# Fitting a minibinder to an HD domain-containing protein

A surface that mixes oily and charged side chains poses a chemical problem: a binder gains by shielding the oily groups from water, but pays for any charge it buries without a partner. The target here, an HD domain-containing protein from Bacillota, presents such a surface, built mostly from helices. The starting design is a 76-residue minibinder that meets it with helices 2 and 3.

Target sequence: MAAWQRVIDLFRFKLRKDDRQLAESYLEEAGLFLFNQMSYADQKHAVNVGRYLLSDKIDTTGADLKLLIKAALLHDVGKVKGEIAWWNRIIVGVIRRFFPKLRQKRAKRGEAGLGHALYVDLSHPDRGAYMAQSLGIDPTVVSLIKHHHDPLNEQASLELALLQIADAKS

Starting binder: MSEYAGLSFEELVRRAKRALKEGDAEELRRLQPFLNEEFLRRYRAGEVSKEDAADFPQILVSTFEEEERRAREAAQ

Backbone model:
């Protein structure tokens, strides 16, 4: 997904009805609670990833599509709403894409600022997996959340590979 | 029976918020299973206030971060 589309989404305040319906059709109570705690921009991104996986632009034959869509909707839940200022989200996106070693070097857990934003970006798969597991989300979905930024290897599931493709295209 | 098993949701939340402010990682770890179970029960019943619903993700994240800190220190 292009970085400026994420910037535009930061200024929108609620999901459209059809986007909300998609999330509600795949997520039960705990999952929907977690989804609703993300920012609007992150909710919209998650829905876009799910829509890509449901589209004719990608072949999902052989995947457990219900689990995959749940993972798409929940993969960024480790980004807690309000924790990171919107300008830092833009800067973090640029650093992640073009200067990934700088991200690891400058990430620093704290109360605010760019260092904390980089820390959240680096850690959100593990944070999200912990949150989902704590609330009883299906372990397969938890694993997909945990690993959605991991380099793919020969042992990676079809679902993980599809999730990463969709995340990159959205 | 654990001291946490008899506590109300409101008391569990209050203790978690206090432990966060005080940096009491061990208290957060001990509270977590009881708080999570009680939160889900009340959330399903529609009994969680907007304030508590907004605070709960941060409690989970802070507990995760404390567990990671402890794991890092134990590996030294």
């Amino acid at each position: 997904m292009a970085a400026w589309q994420r910037v535009i989404d930061l200024f929108r305040f609620k999901l459209r009805k059809d986007d909300r319906q998609l999330a509600e059709s795949y997520l039960e109570e705990a999952g929907l609670f977690l989804f609703n705690q993300m920012s609007y921009a992150d909710q919209k991104h998650a829905v876009n990833v799910g829509r890509y996986l449901l589209s004719d632009k990608i072949d999902t034959t052989g995947a457990d599509l219900k689990l995959l869509i749940k993972a798409a909707l929940l993969h960024d839940v480790g980004k807690v709403k309000g924790e990171i200022a919107w300008w830092n989200r833009i800067i973090v996106g640029v650093i992640r894409r073009f200067f990934p070693k700088l991200r690891q070097k400058r990430a620093k857990r704290g109360e605010a600022g760019l260092g904390h934003a980089l820390y959240v970006d680096l850690s959100h798969p593990d944070r999200g997996a912990y949150m989902a597991q704590s609330l009883g989300i299906d372990p397969t979905v938890v694993s997909l959340i945990k690993h959605h930024h991991d380099p793919l290897n020969e042992q990676a599931s079809l679902e993980l590979a599809l999730l990463q493709i969709a995340d990159a295209k959205s | 029976m654990s001291e946490y098993a008899g506590l109300s949701f409101e008391e569990l939340v209050r203790r978690a918020k206090r432990a966060l402010k005080e940096g009491d990682a061990e208290e957060l770890r001990r509270l977590q299973p009881f708080l999570n179970e009680e939160f889900l029960r009340r959330y399903r019943a529609g009994e969680v206030s907007k304030e508590d619903a907004a605070d709960f993700p941060q409690i989970l994240v802070s507990t995760f971060e404390e567990e990671e800190r402890r794991a890092r220190e134990a590996a030294q």

All structures and shifts in binding described here come from computation, not from measurement. Each mutant carries a change in the binder and is compared with the parent, meaning the best design so far.

## Aromatic side chains on helices 2 and 3

The F39G mutant underperforms the parent in silico by a wide margin. In the parent, F39 on helix 2 lies against target F33, whereas the mutant cannot be placed on the target with confidence. Glycine removes the ring and also favors helices poorly, so either lost contact or a looser helix could be responsible.

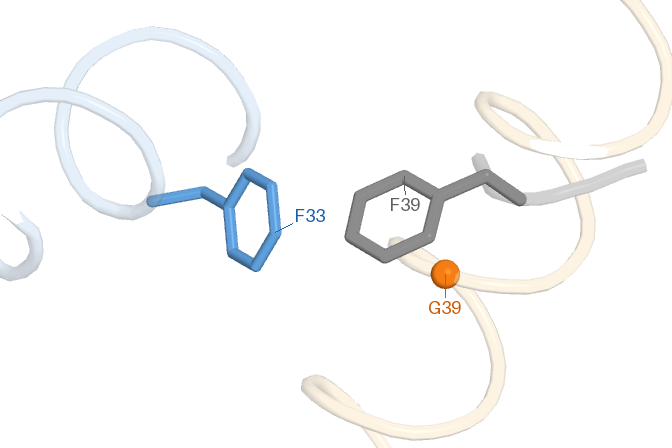
F39G beside target F33, with the old side chain in gray, the new one in orange and target residues in blue. Here and below, any dashes link polar atoms that lie close in one sampled model; a bond that most other predictions lack is treated as absent in the text.

F64R, on helix 3, is predicted to be harmful. The parent's phenylalanine rests against target D126, R127 and Y130. Arginine still touches Y130 and forms a salt bridge with D126, but gives up R127 and brings its positive charge near target K146. The binder shifts, gaining contacts with target E29 and E83 and losing one with R109. The salt bridge apparently cannot repay the loss of the ring.

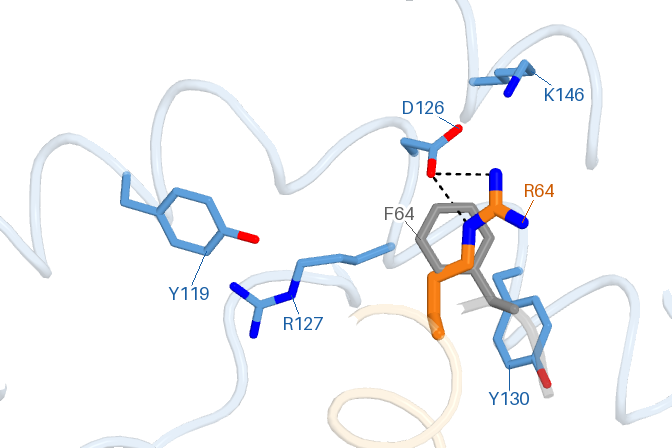
F64R among target Y119, D126, R127, Y130 and K146.

The prediction for F39I is strongly harmful. With isoleucine replacing the ring that meets target F33, no reliable binding arrangement emerges. Taken with the glycine mutant, this suggests that hydrophobicity alone is insufficient at position 39, and that the reach or flat face of phenylalanine matters.

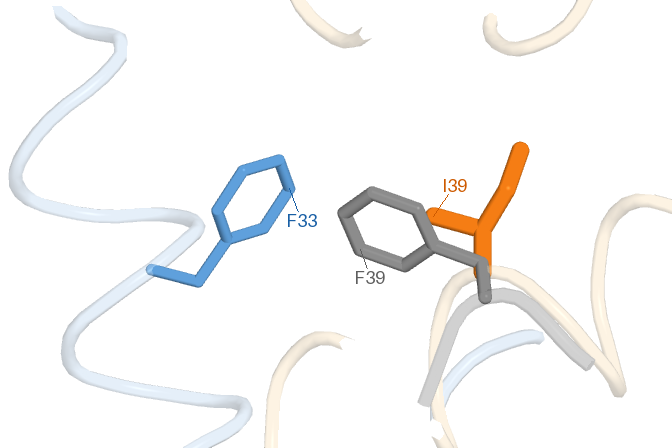
F39I, overlaid on the parent's pose, with target F33.

## Along helix 3

A54S is predicted to be harmless, though no improvement. Alanine only grazes target Q37, and serine finds no lasting partner. A hydrogen bond from binder Q32 to target Y130 also disappears, which suggests that neither contact contributes much. The starting design remains the parent.

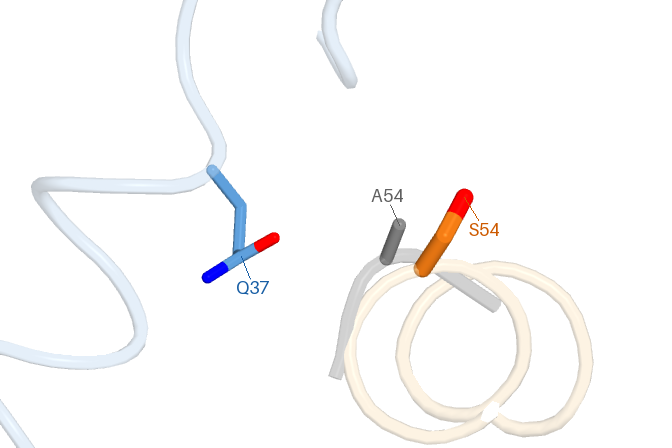
A54S near target Q37.

T63A outperforms the parent in silico and is carried forward. Threonine scarcely reaches target Y130, but the smaller alanine settles against it as the binder shifts. Removing a branched side chain may permit a closer fit, and alanine also suits a helix better. The gain comes despite the loss of binder Q32's hydrogen bond to target Y130, binder R44's salt bridge to target E29 and binder E65's contact with target R109.

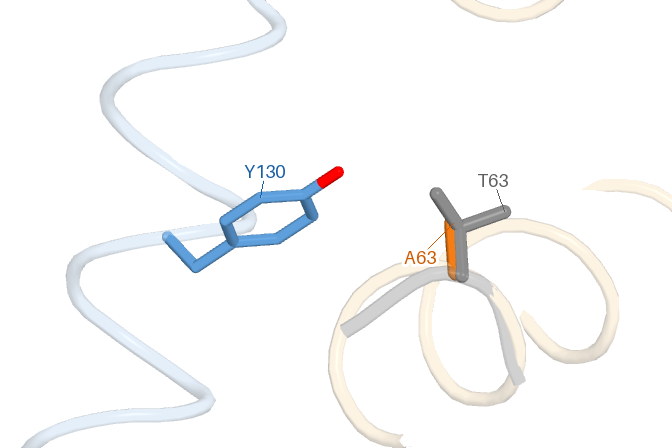
T63A with target Y130, the old binder overlaid on the new pose.

Against this new parent, V61F underperforms badly in silico. Valine touches target R127, while phenylalanine also reaches V80, E83 and M131, and binder R44 regains its salt bridge to target E29. These added contacts do not explain the result, although the ring may be too bulky for the space.

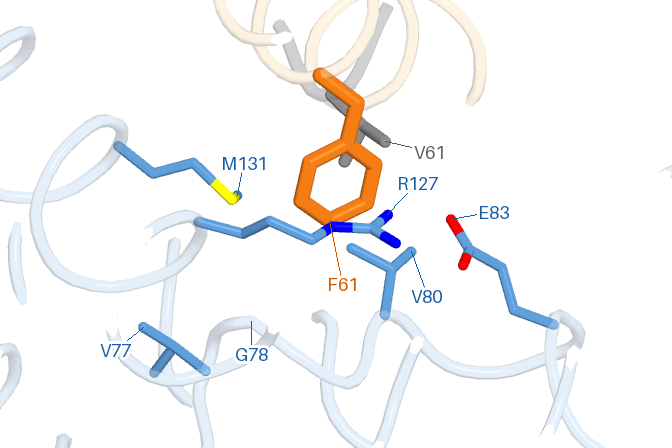
V61F among target V77, G78, V80, E83, R127 and M131.

F64Q is predicted to be very harmful. The ring that lay across target D126, R127 and Y130 is gone, and the mutant has no dependable position on the target. A flexible, polar amide probably cannot replace that broad nonpolar surface.

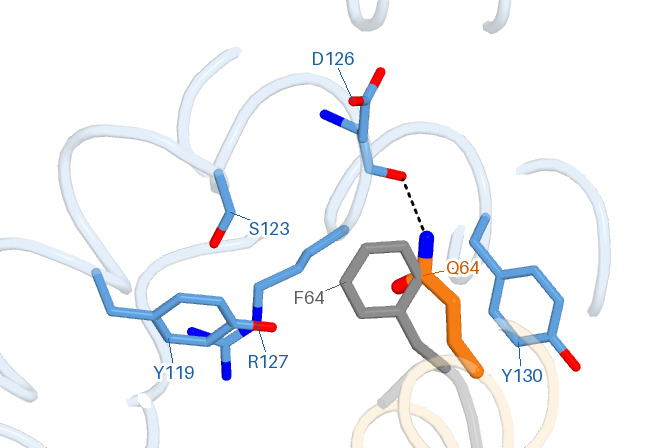
F64Q with target Y119, S123, D126, R127 and Y130.

The F64A mutant also greatly underperforms in silico. A methyl group replaces the side chain that met target D126, R127 and Y130, and no convincing complex is modelled. Since alanine favors helices, lost packing is a likelier cause than a weakened helix. Arginine may have fared less badly because its long chain and flat tip partly imitate the ring.

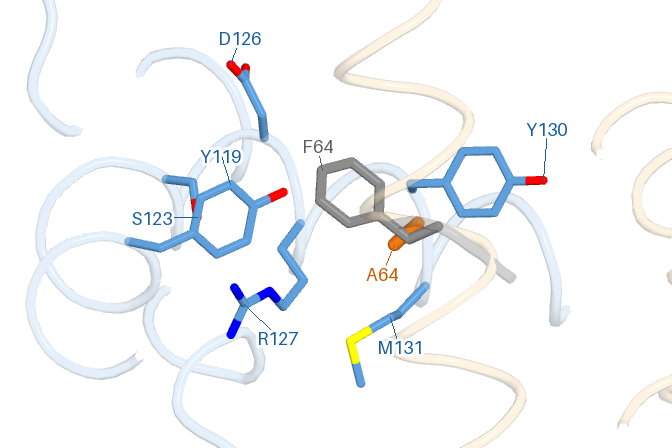
F64A with target Y119, S123, D126, R127, Y130 and M131.

For Q58E, the predicted effect is severely harmful. The parent's glutamine leans on target W86, but with glutamate the binder's placement becomes uncertain. The two side chains are nearly the same shape, so the likely culprit is the new negative charge, which is costly to shield from water and may be repelled by nearby target E83.

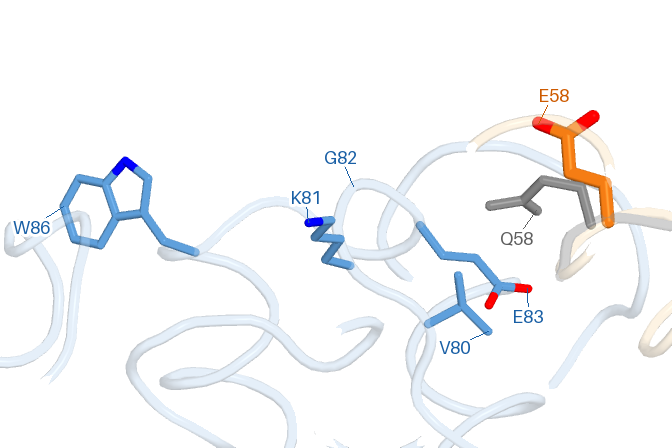
Q58E beside target V80, K81, G82, E83 and W86.

L60Y underperforms sharply in silico. Leucine nestles against target M131 and L135, both hydrophobic, whereas the tyrosine mutant yields no trustworthy complex. A larger, rigid ring tipped with a hydroxyl probably fits this oily patch poorly.

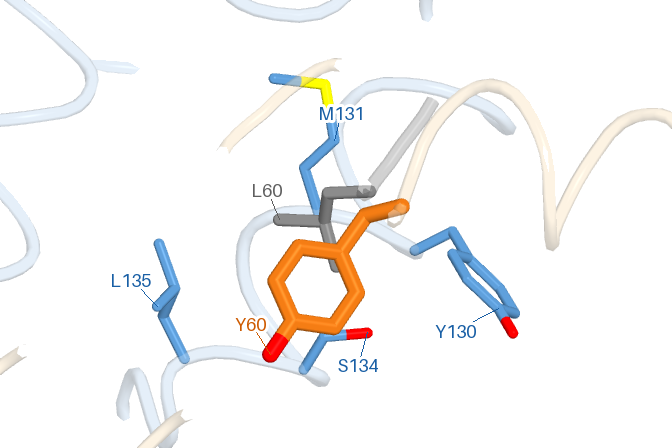
L60Y with target Y130, M131, S134 and L135.

P57T is predicted to be strongly helpful, and it joins T63A in the parent. Proline contacts target F33 and Q37, while threonine contacts Q37 and V80. Elsewhere, binder Y43 gains a hydrogen bond to target N36, and binder E65 and E68 come against target R109 and Y119, respectively. Releasing proline's backbone constraint may let both helices seat better, so the benefit need not come from the threonine side chain alone.

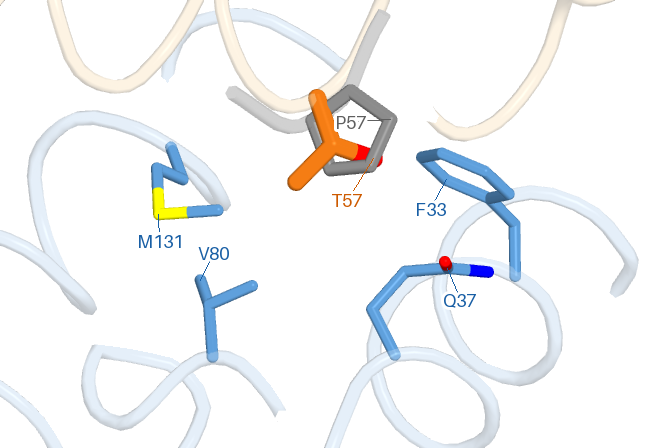
P57T among target F33, Q37, V80 and M131.

## Across the face of both helices

E65A performs about as well as the parent in silico and is not kept. Glutamate forms a salt bridge with target R127 and touches R109, but also sits near the negative charge of target E83. Alanine retains only the R109 contact. Removing an attraction and a repulsion together may leave the balance unchanged.

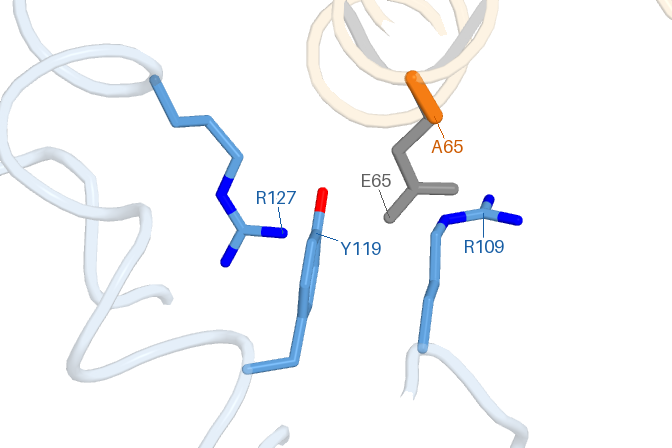
E65A with target R109, Y119 and R127.

On helix 2, Y43W is predicted to be neutral, so tyrosine stays. Both rings lie against target E29 and F33. Tyrosine makes a hydrogen bond to target N36, and tryptophan makes one to the backbone of E29 instead, apparently an even exchange.

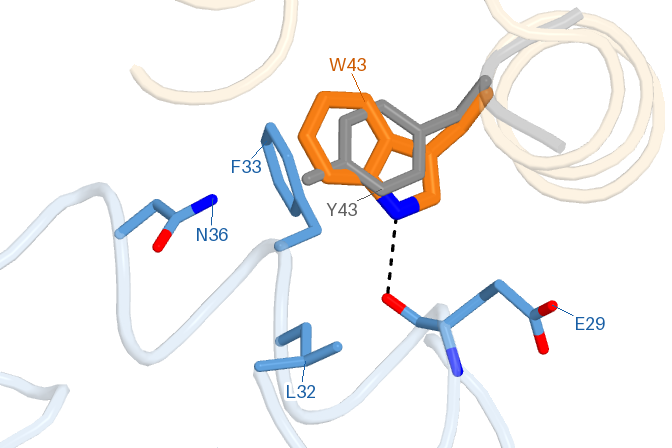
Y43W beside target E29, L32, F33 and N36.

The A63S mutant comes out level with the parent in silico, and alanine is retained. Serine preserves the contact with target Y130, while binder V61 picks up target M131. Because a hydroxyl is tolerated here, threonine's drawback was probably its branched bulk.

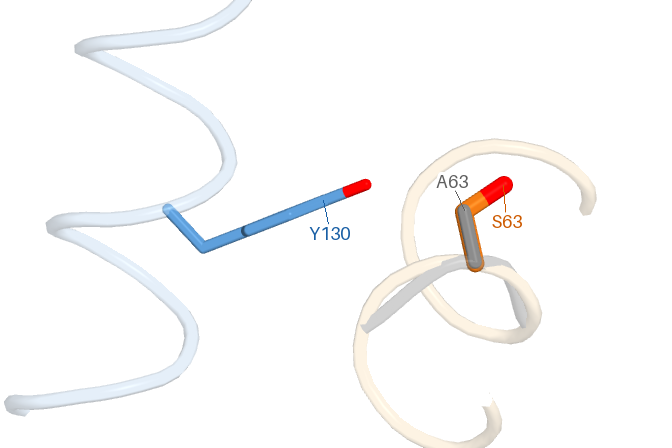
A63S next to target Y130.

R44K is predicted to be harmless, with no gain to carry forward. Either side chain extends from helix 2 to touch target E29, and both are long and positive, which plausibly makes them interchangeable.

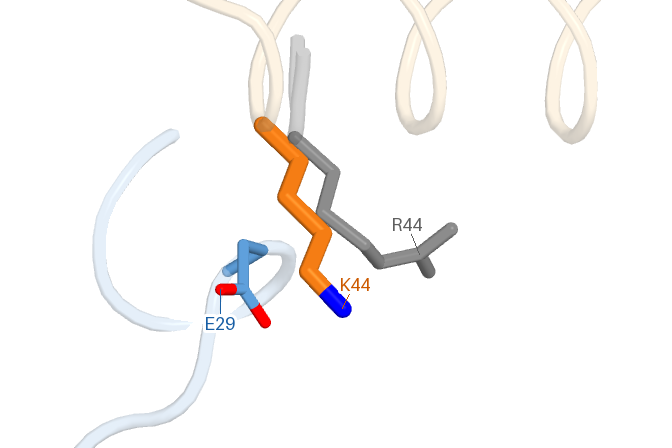
R44K next to target E29.

With L60E, the binder underperforms heavily in silico. Leucine contacts target M131 in the current parent, but the glutamate mutant finds no well-defined position. Burying a charge against methionine is probably costly. Together with the tyrosine mutant, this points to a need for both moderate size and nonpolar character.

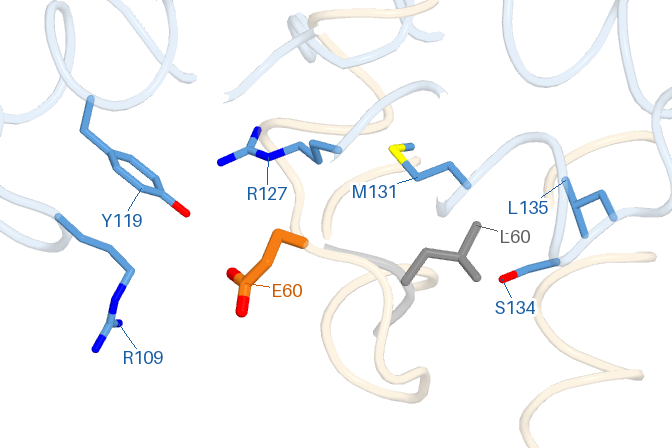
L60E, overlaid on the parent's pose, with target R109, Y119, R127, M131, S134 and L135.

## The interface as a whole

The best design combines P57T and T63A. It far outperforms the starting binder in silico, and its interface is modelled with confidence.

Final binder: MSEYAGLSFEELVRRAKRALKEGDAEELRRLQPFLNEEFLRRYRAGEVSKEDAADFTQILVSAFEEEERRAREAAQ

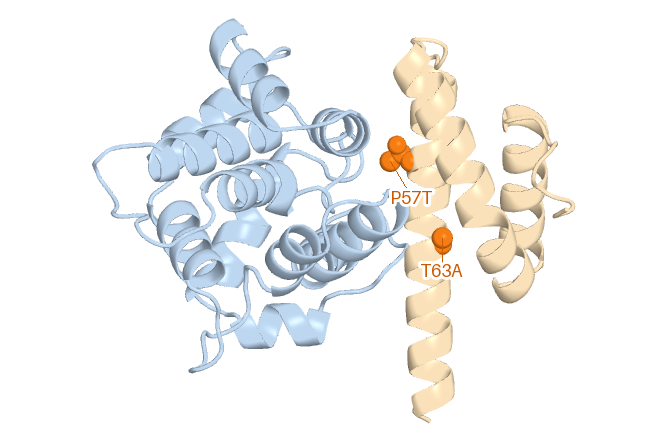
The final complex, with the target in pale blue, the binder in pale orange and the side chains changed by P57T and T63A as orange spheres.

The predictions favor a binder anchored by well-fitted hydrophobic side chains: phenylalanine at 39 against target F33, leucine at 60 against target M131, and phenylalanine at 64 across target D126, R127 and Y130. Binder L40 and F56 extend this surface over target L135, though neither was varied. Around these anchors, the predictions prefer a small residue, alanine or serine, at 63, and threonine over proline at 57.

Other binder positions appear more forgiving: tyrosine or tryptophan serves at 43, arginine or lysine at 44, alanine or serine at 54, and glutamate or alanine at 65. The predictions argue against removing the rings at 39 and 64, introducing large rings at 60 or 61, and placing negative charge at 58 or 60. On this surface they favor side chains of suitable shape and polarity over simply adding contacts or salt bridges.